Interviewer: What stands out at this site is a phenylalanine on a loop of the target, a DUF1579 domain-containing protein from Sphingomonadaceae. The target sequence is: MAASTDAHCAEQPSSPVPPSVMVLEGCWEGSGDVTGKPVALAVNAYLIVQGAMLAIEAVSSAIDDPDDQYAAHLVFGGTGKQSGPKADQIVGYWADSFGGAFAAPGRGIGSADGIEMTYQYSDNAFVNRWRISGDRLTWQIAARDRKGVEKPFASYVLHKAACGS

The starting minibinder, 87 residues long, is: DKKKKKFKRFLEYNIFFTLVNEVGISEDDAEELMEKLADIYMDAKEKDDEDEFLDDARDLLKEFLGDDYAEEIDSFLDLLEKFYQAN

In silico complex, binder last:
Amino acid sequence: MAASTDAHCAEQPSSPVPPSVMVLEGCWEGSGDVTGKPVALAVNAYLIVQGAMLAIEAVSSAIDDPDDQYAAHLVFGGTGKQSGPKADQIVGYWADSFGGAFAAPGRGIGSADGIEMTYQYSDNAFVNRWRISGDRLTWQIAARDRKGVEKPFASYVLHKAACGS
Amino acid sequence: DKKKKKFKRFLEYNIFFTLVNEVGISEDDAEELMEKLADIYMDAKEKDDEDEFLDDARDLLKEFLGDDYAEEIDSFLDLLEKFYQAN
Repeated sequence: MAASTDAHCAEQPSSPVPPSVMVLEGCWEGSGDVTGKPVALAVNAYLIVQGAMLAIEAVSSAIDDPDDQYAAHLVFGGTGKQSGPKADQIVGYWADSFGGAFAAPGRGIGSADGIEMTYQYSDNAFVNRWRISGDRLTWQIAARDRKGVEKPFASYVLHKAACGS
Repeated sequence: DKKKKKFKRFLEYNIFFTLVNEVGISEDDAEELMEKLADIYMDAKEKDDEDEFLDDARDLLKEFLGDDYAEEIDSFLDLLEKFYQAN
């Protein structure tokens, strides 16, 4: 058993997953576009590591070629207390089917209706914007060049779905 | 072939955007470059020859981009090396 605080025996992570990230929990299905190429996408988001982080499994396939597949595993966690100045800060990482050498740490911030995560690479950054409105989830990715100019890279529209097999 | 499809998807996600939007070559030229890179990759994997892959890829990138983009070519080659070693 992890040591309890003096006041309570309830088990809680030191830095909970921000509420802005928790809105992503569940299963989502839809489609999108990556660099002009249409894909189908499924997302499954769930708590891991005793509730301290939220994981997203994203699996896509090209609409015109189902064998042309891609998968990403994203992890999100908080760095601050449930309330206070760091409550909206998010850390995480991006890992995908291209291999472990391409895994990248991310940092971000939450708001009432979504999150923005930035994954920094040597020459550029990828800014991910997740937004929820009812049963609709949008996930937009922009590439930010060394001069700070953002251009659209990927965009997905998803709807709440039953978690299946 | 699944290896070729995976490599082409990798180029689309990691290199294509930069070729078109930062280097500024046409989409048609970027597609041609990516197809030729995929052919080089498949030949090198068959021979299990990473040095040949990287040498041929560098030559092809120089042909398409010229000397003005040496830093971008080095960055692309770093990504290609990592992909070759991981896959």

How do they meet?

Designer: Every structure and outcome here is a computer prediction, untested by experiment. That phenylalanine is the target's Phe98, which the binder's first helix contacts through Arg9, Phe10 and Tyr13. The binder's fourth helix lies against target Phe102.

Interviewer: Taking each variant against the best design so far, how does p.Phe10Leu/p.Phe16Leu change affinity?

Designer: Predicted affinity falls. Binder Phe10 originally rests against target Phe98 and Phe102, and binder Phe16 against target Thr35. With the leucines, no reliable pose emerges. Losing broad aromatic surfaces may matter, but either swap could be responsible.

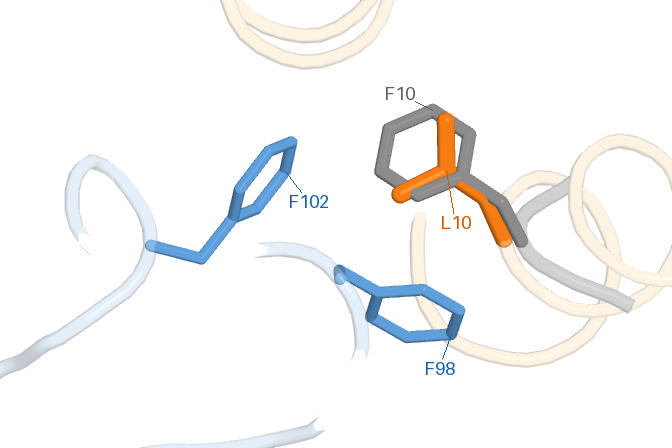
The p.Phe10Leu swap beside Phe98 and Phe102, with the old side chain gray, the new one orange and target residues blue. Throughout, dashed lines are the polar contacts of just the one model drawn; the text counts only contacts that most of the models share.

Interviewer: Which way does p.Glu12Asn/p.Phe83Val push binding?

Designer: Downward, in the prediction. Binder Asn12 hydrogen-bonds to target Thr35 and Lys37, but lacks the charge for glutamate's salt bridge to Lys37. Binder Val83 still touches target Phe102, with a smaller side chain. Either change could cost affinity.

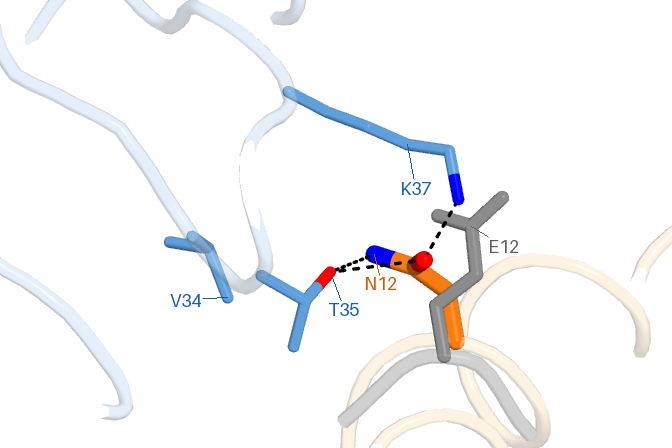
The p.Glu12Asn swap with target Val34, Thr35 and Lys37.

Interviewer: Would I regret ordering p.Glu12Tyr/p.Asn87Tyr?

Designer: Probably; predicted binding gets far worse. The swaps replace the binder's acid facing target Lys37 and the asparagine that hydrogen-bonds to target Phe98's backbone. The variant's placement is too uncertain to say what the tyrosines do.

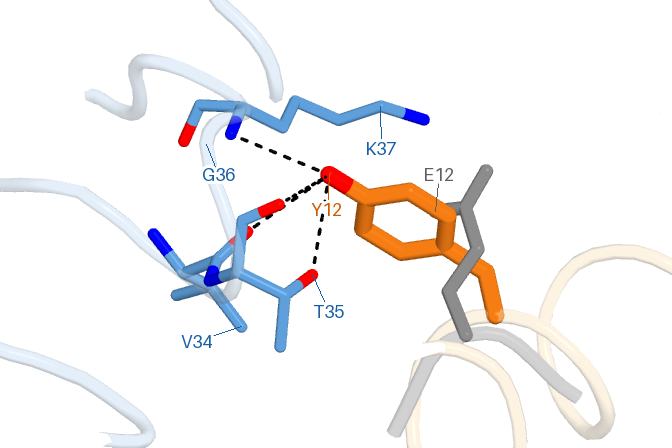
The p.Glu12Tyr swap with target Val34, Thr35, Gly36 and Lys37.

Interviewer: Describe the change in affinity from p.Ala86Gln.

Designer: Predicted affinity rises. Alanine, on the binder's fourth helix, only grazes target Phe98. Glutamine reaches target Gly100's backbone with a hydrogen bond and lies against Ala101. Its longer, neutral amide seems suited to that exposed backbone. This becomes the best design so far.

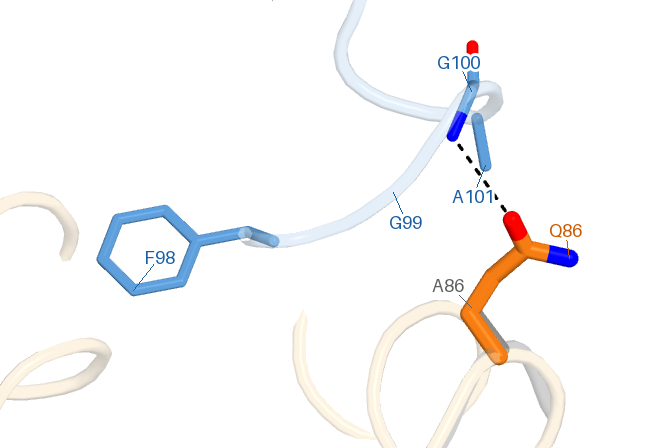
The p.Ala86Gln swap with target Phe98, Gly99, Gly100 and Ala101.

Interviewer: Where does p.Phe17Tyr/p.Asn87Val take binding?

Designer: Sharply downward, as modelled. Binder Phe17 sits against target Ala143, Lys151 and Phe153, whereas tyrosine keeps only Ala143, perhaps because its hydroxyl fits poorly. Binder Val87 also loses the hydrogen bond to target Phe98, so the blame can't be assigned.

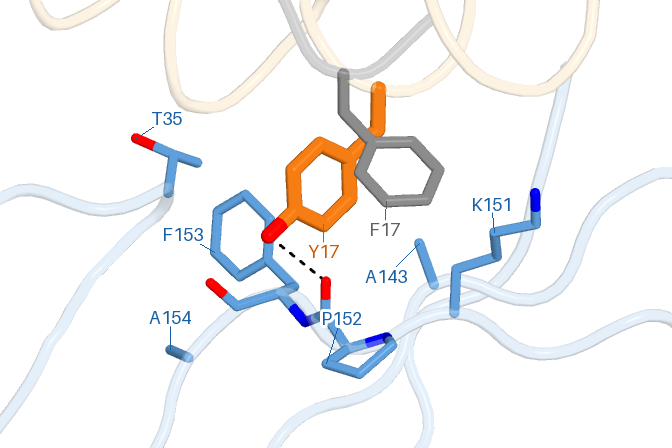
The p.Phe17Tyr swap with target Thr35, Ala143, Lys151, Pro152, Phe153 and Ala154.

Interviewer: Is p.Lys5Arg/p.Asn14Tyr an order I'd regret?

Designer: Likely so; predicted binding weakens. Binder Arg5 keeps lysine's salt bridge to target Asp65 and adds Asp67. Binder Asn14 hardly meets the target, while tyrosine hydrogen-bonds to its Asp96 and contacts Phe98, Phe102 and Tyr121. These added contacts don't explain the decline.

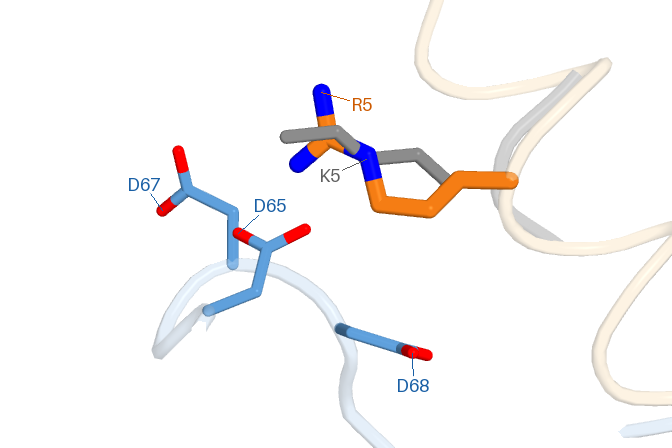
The p.Lys5Arg swap with target Asp65, Asp67 and Asp68.

Interviewer: What happens to affinity with p.Asn21Ser?

Designer: Predicted affinity drops. Binder Asn21 touches target Lys151 and hydrogen-bonds to it through its own backbone. Serine keeps the touch but loses the bond, so asparagine may help position that stretch of helix. A salt bridge from binder Glu22 to target Arg146 apparently doesn't compensate.

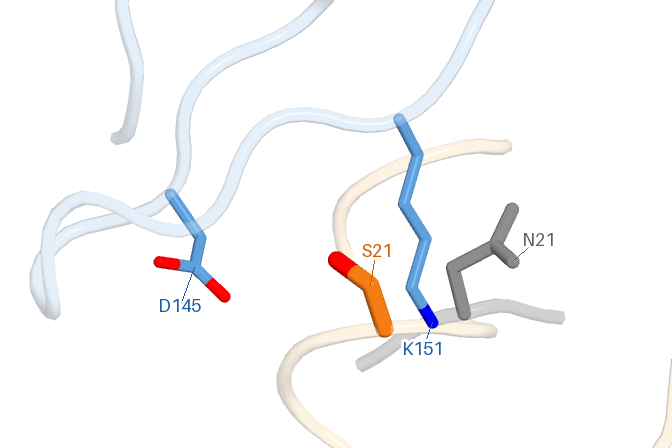
The p.Asn21Ser swap with target Asp145 and Lys151.

Interviewer: In which direction does p.Val20Glu/p.Leu79Lys move binding?

Designer: Upward, by prediction. Binder position 79 trades leucine's contact with target Phe102 for a salt bridge to Asp123. Position 20 has no lasting target contact either way, so the charge pair is the likelier cause, though it isn't isolated. Both swaps join Gln86 in the best design so far.

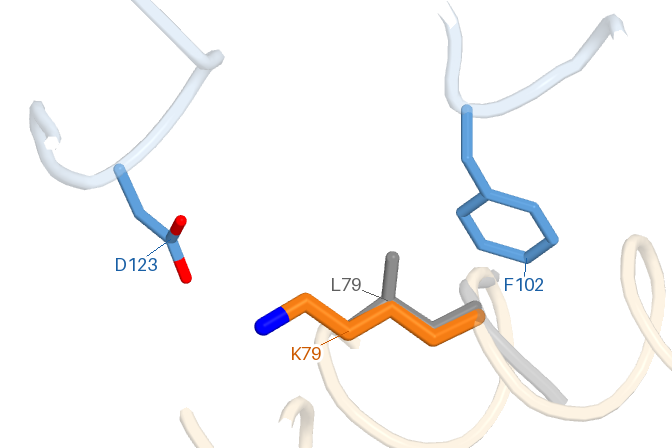
The p.Leu79Lys swap with target Phe102 and Asp123.

Interviewer: Would I be sorry to order p.Glu12Ala/p.Gln86Arg?

Designer: Probably; computed binding is much weaker. Binder Ala12 gives up the salt bridge to target Lys37 and just brushes Thr35. Binder Gln86 now hydrogen-bonds to the backbone of target Gly100 and Ala101, while arginine only skims Phe98 and Ala101. Both polar anchors disappear together.

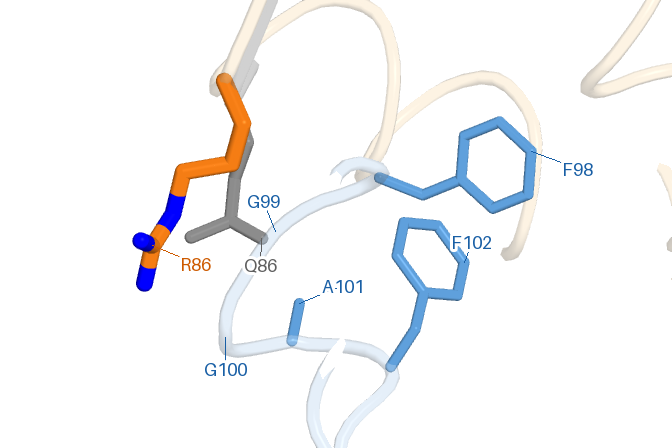
The p.Gln86Arg swap with target Phe98, Gly99, Gly100, Ala101 and Phe102.

Interviewer: How does affinity respond to p.Lys79His/p.Asn87Trp?

Designer: Predicted affinity falls steeply. Binder His79, shorter and mostly uncharged, touches target Phe102 instead of pairing with Asp123. Binder Trp87 keeps the hydrogen bond to target Phe98's backbone and adds packing there. I suspect the lost salt bridge, but tryptophan's bulk could contribute.

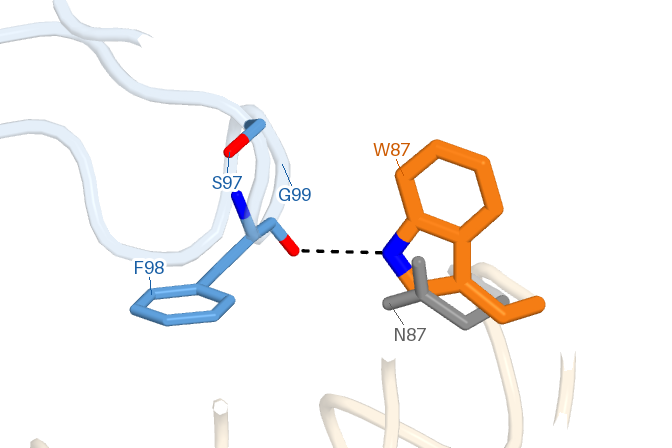
The p.Asn87Trp swap with target Ser97, Phe98 and Gly99.

Interviewer: Which way does p.Phe10Arg/p.Phe83Arg send binding?

Designer: Far downward in the prediction, with no dependable pose. Both binder phenylalanines lie against target Phe102, and Phe10 also meets Phe98. Charged side chains are plausibly poor replacements in this hydrophobic cluster.

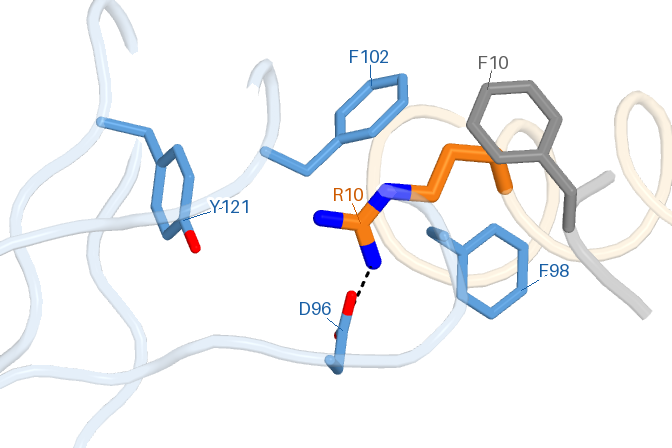
The p.Phe10Arg swap with target Asp96, Phe98, Phe102 and Tyr121.

Interviewer: Any regrets if I order p.Glu12Met/p.Phe83Leu?

Designer: Probably; binding is expected to be far worse. The binder loses the charge that pairs with target Lys37 and a ring that rests on target Phe102. The complex is too uncertain to read new contacts from.

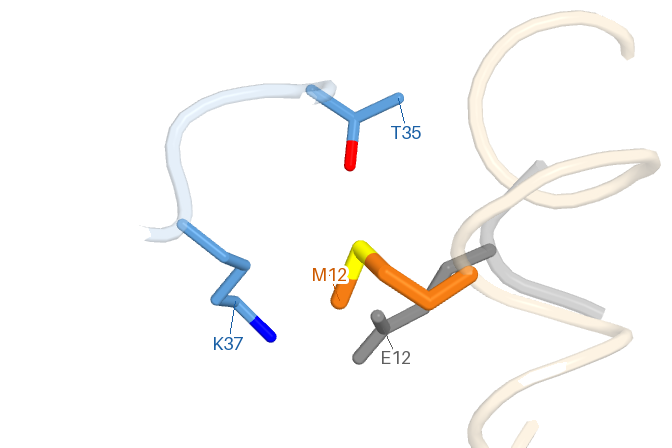
The p.Glu12Met swap, with the variant laid onto the earlier design's pose, near target Thr35 and Lys37.

Interviewer: Describe what p.Lys6Arg/p.Phe17Leu does to affinity.

Designer: Predicted affinity falls a long way. Binder Arg6 loses lysine's hydrogen bond to target Ser97's backbone. Binder Leu17 keeps target Ala143 and Phe153 and gains Phe126, but lets go of Thr35, Lys151 and Pro152. Binder Asn21's bond to Lys151 goes too. Leucine may underfill this patch, though either swap could matter.

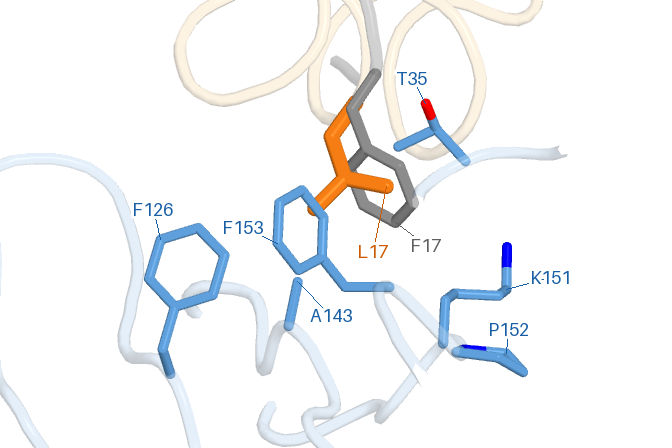
The p.Phe17Leu swap with target Thr35, Phe126, Ala143, Lys151, Pro152 and Phe153.

Interviewer: In which direction does p.Lys4Arg/p.Glu12Asp push binding?

Designer: Upward, as computed. Binder Asp12 keeps the salt bridge to target Lys37, sits against it and Thr35, and hydrogen-bonds to Thr35. The shorter acid seems to fit more snugly. Binder position 4 stays clear of the target, though an indirect effect is possible. Both swaps carry forward.

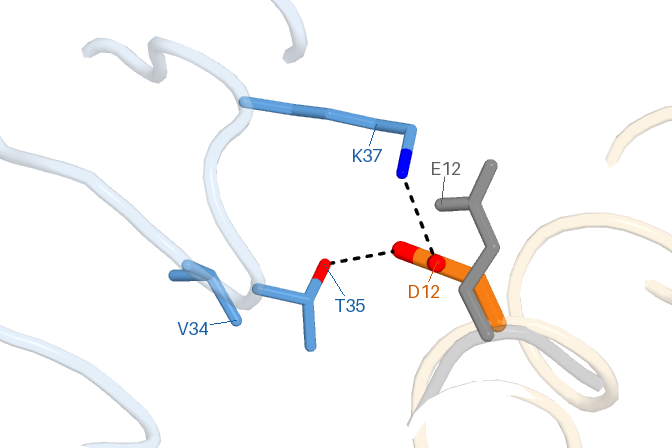
The p.Glu12Asp swap with target Val34, Thr35 and Lys37.

Interviewer: Would I regret ordering p.Asn14His/p.Asn21Ser?

Designer: Probably; predicted binding gets worse. Binder His14 meets target Phe98 more fully than asparagine does, but Ser21 again loses the backbone hydrogen bond to target Lys151. The serine swap is unfavorable alone, so it may account for this.

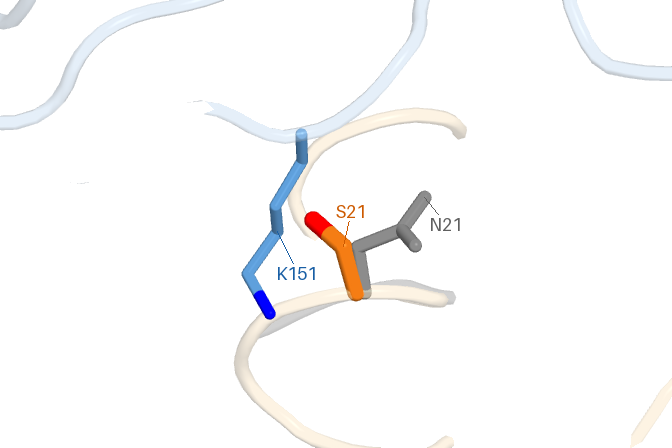
The p.Asn21Ser swap with target Lys151.

Interviewer: Which design comes out best overall?

Designer: The one carrying p.Lys4Arg/p.Glu12Asp/p.Val20Glu/p.Leu79Lys/p.Ala86Gln. It has a confidently modelled interface and is predicted to bind far better than the start. Its sequence is: DKKRKKFKRFLDYNIFFTLENEVGISEDDAEELMEKLADIYMDAKEKDDEDEFLDDARDLLKEFLGDDYAEEIDSFLDKLEKFYQQN

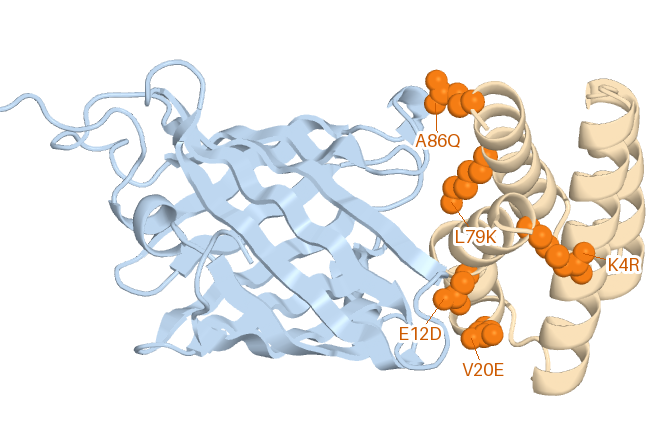
The final complex, with the target pale blue, the binder pale orange and side chains that differ from the start as orange spheres.

Interviewer: So what does this target want from a binder?

Designer: The predictions favor an aromatic core: binder Phe10 and Phe83 against target Phe102, Phe10 also against Phe98, and Phe17 across Ala143 and Lys151 through Phe153. Binder Tyr13 spans target Val34, Tyr70, Phe98 and Phe153, though no variant tests it.

Around that core, they favor matched charges: a short acid at binder position 12 for target Lys37, lysine at 79 for Asp123, and binder Lys5 and Arg9 facing Asp65 and Asp68. Binder Lys6, Gln86 and Asn87 hydrogen-bond to the target backbone from Ser97 to Ala101, and binder Asn21 holds target Lys151.

They disfavor replacing the core phenylalanines, removing the charge at 12 or 79, shortening Asn21 to serine, and adding bulk at 14 or 87. Most of that evidence comes from paired swaps; only the gain from Gln86 and the loss from Ser21 are isolated.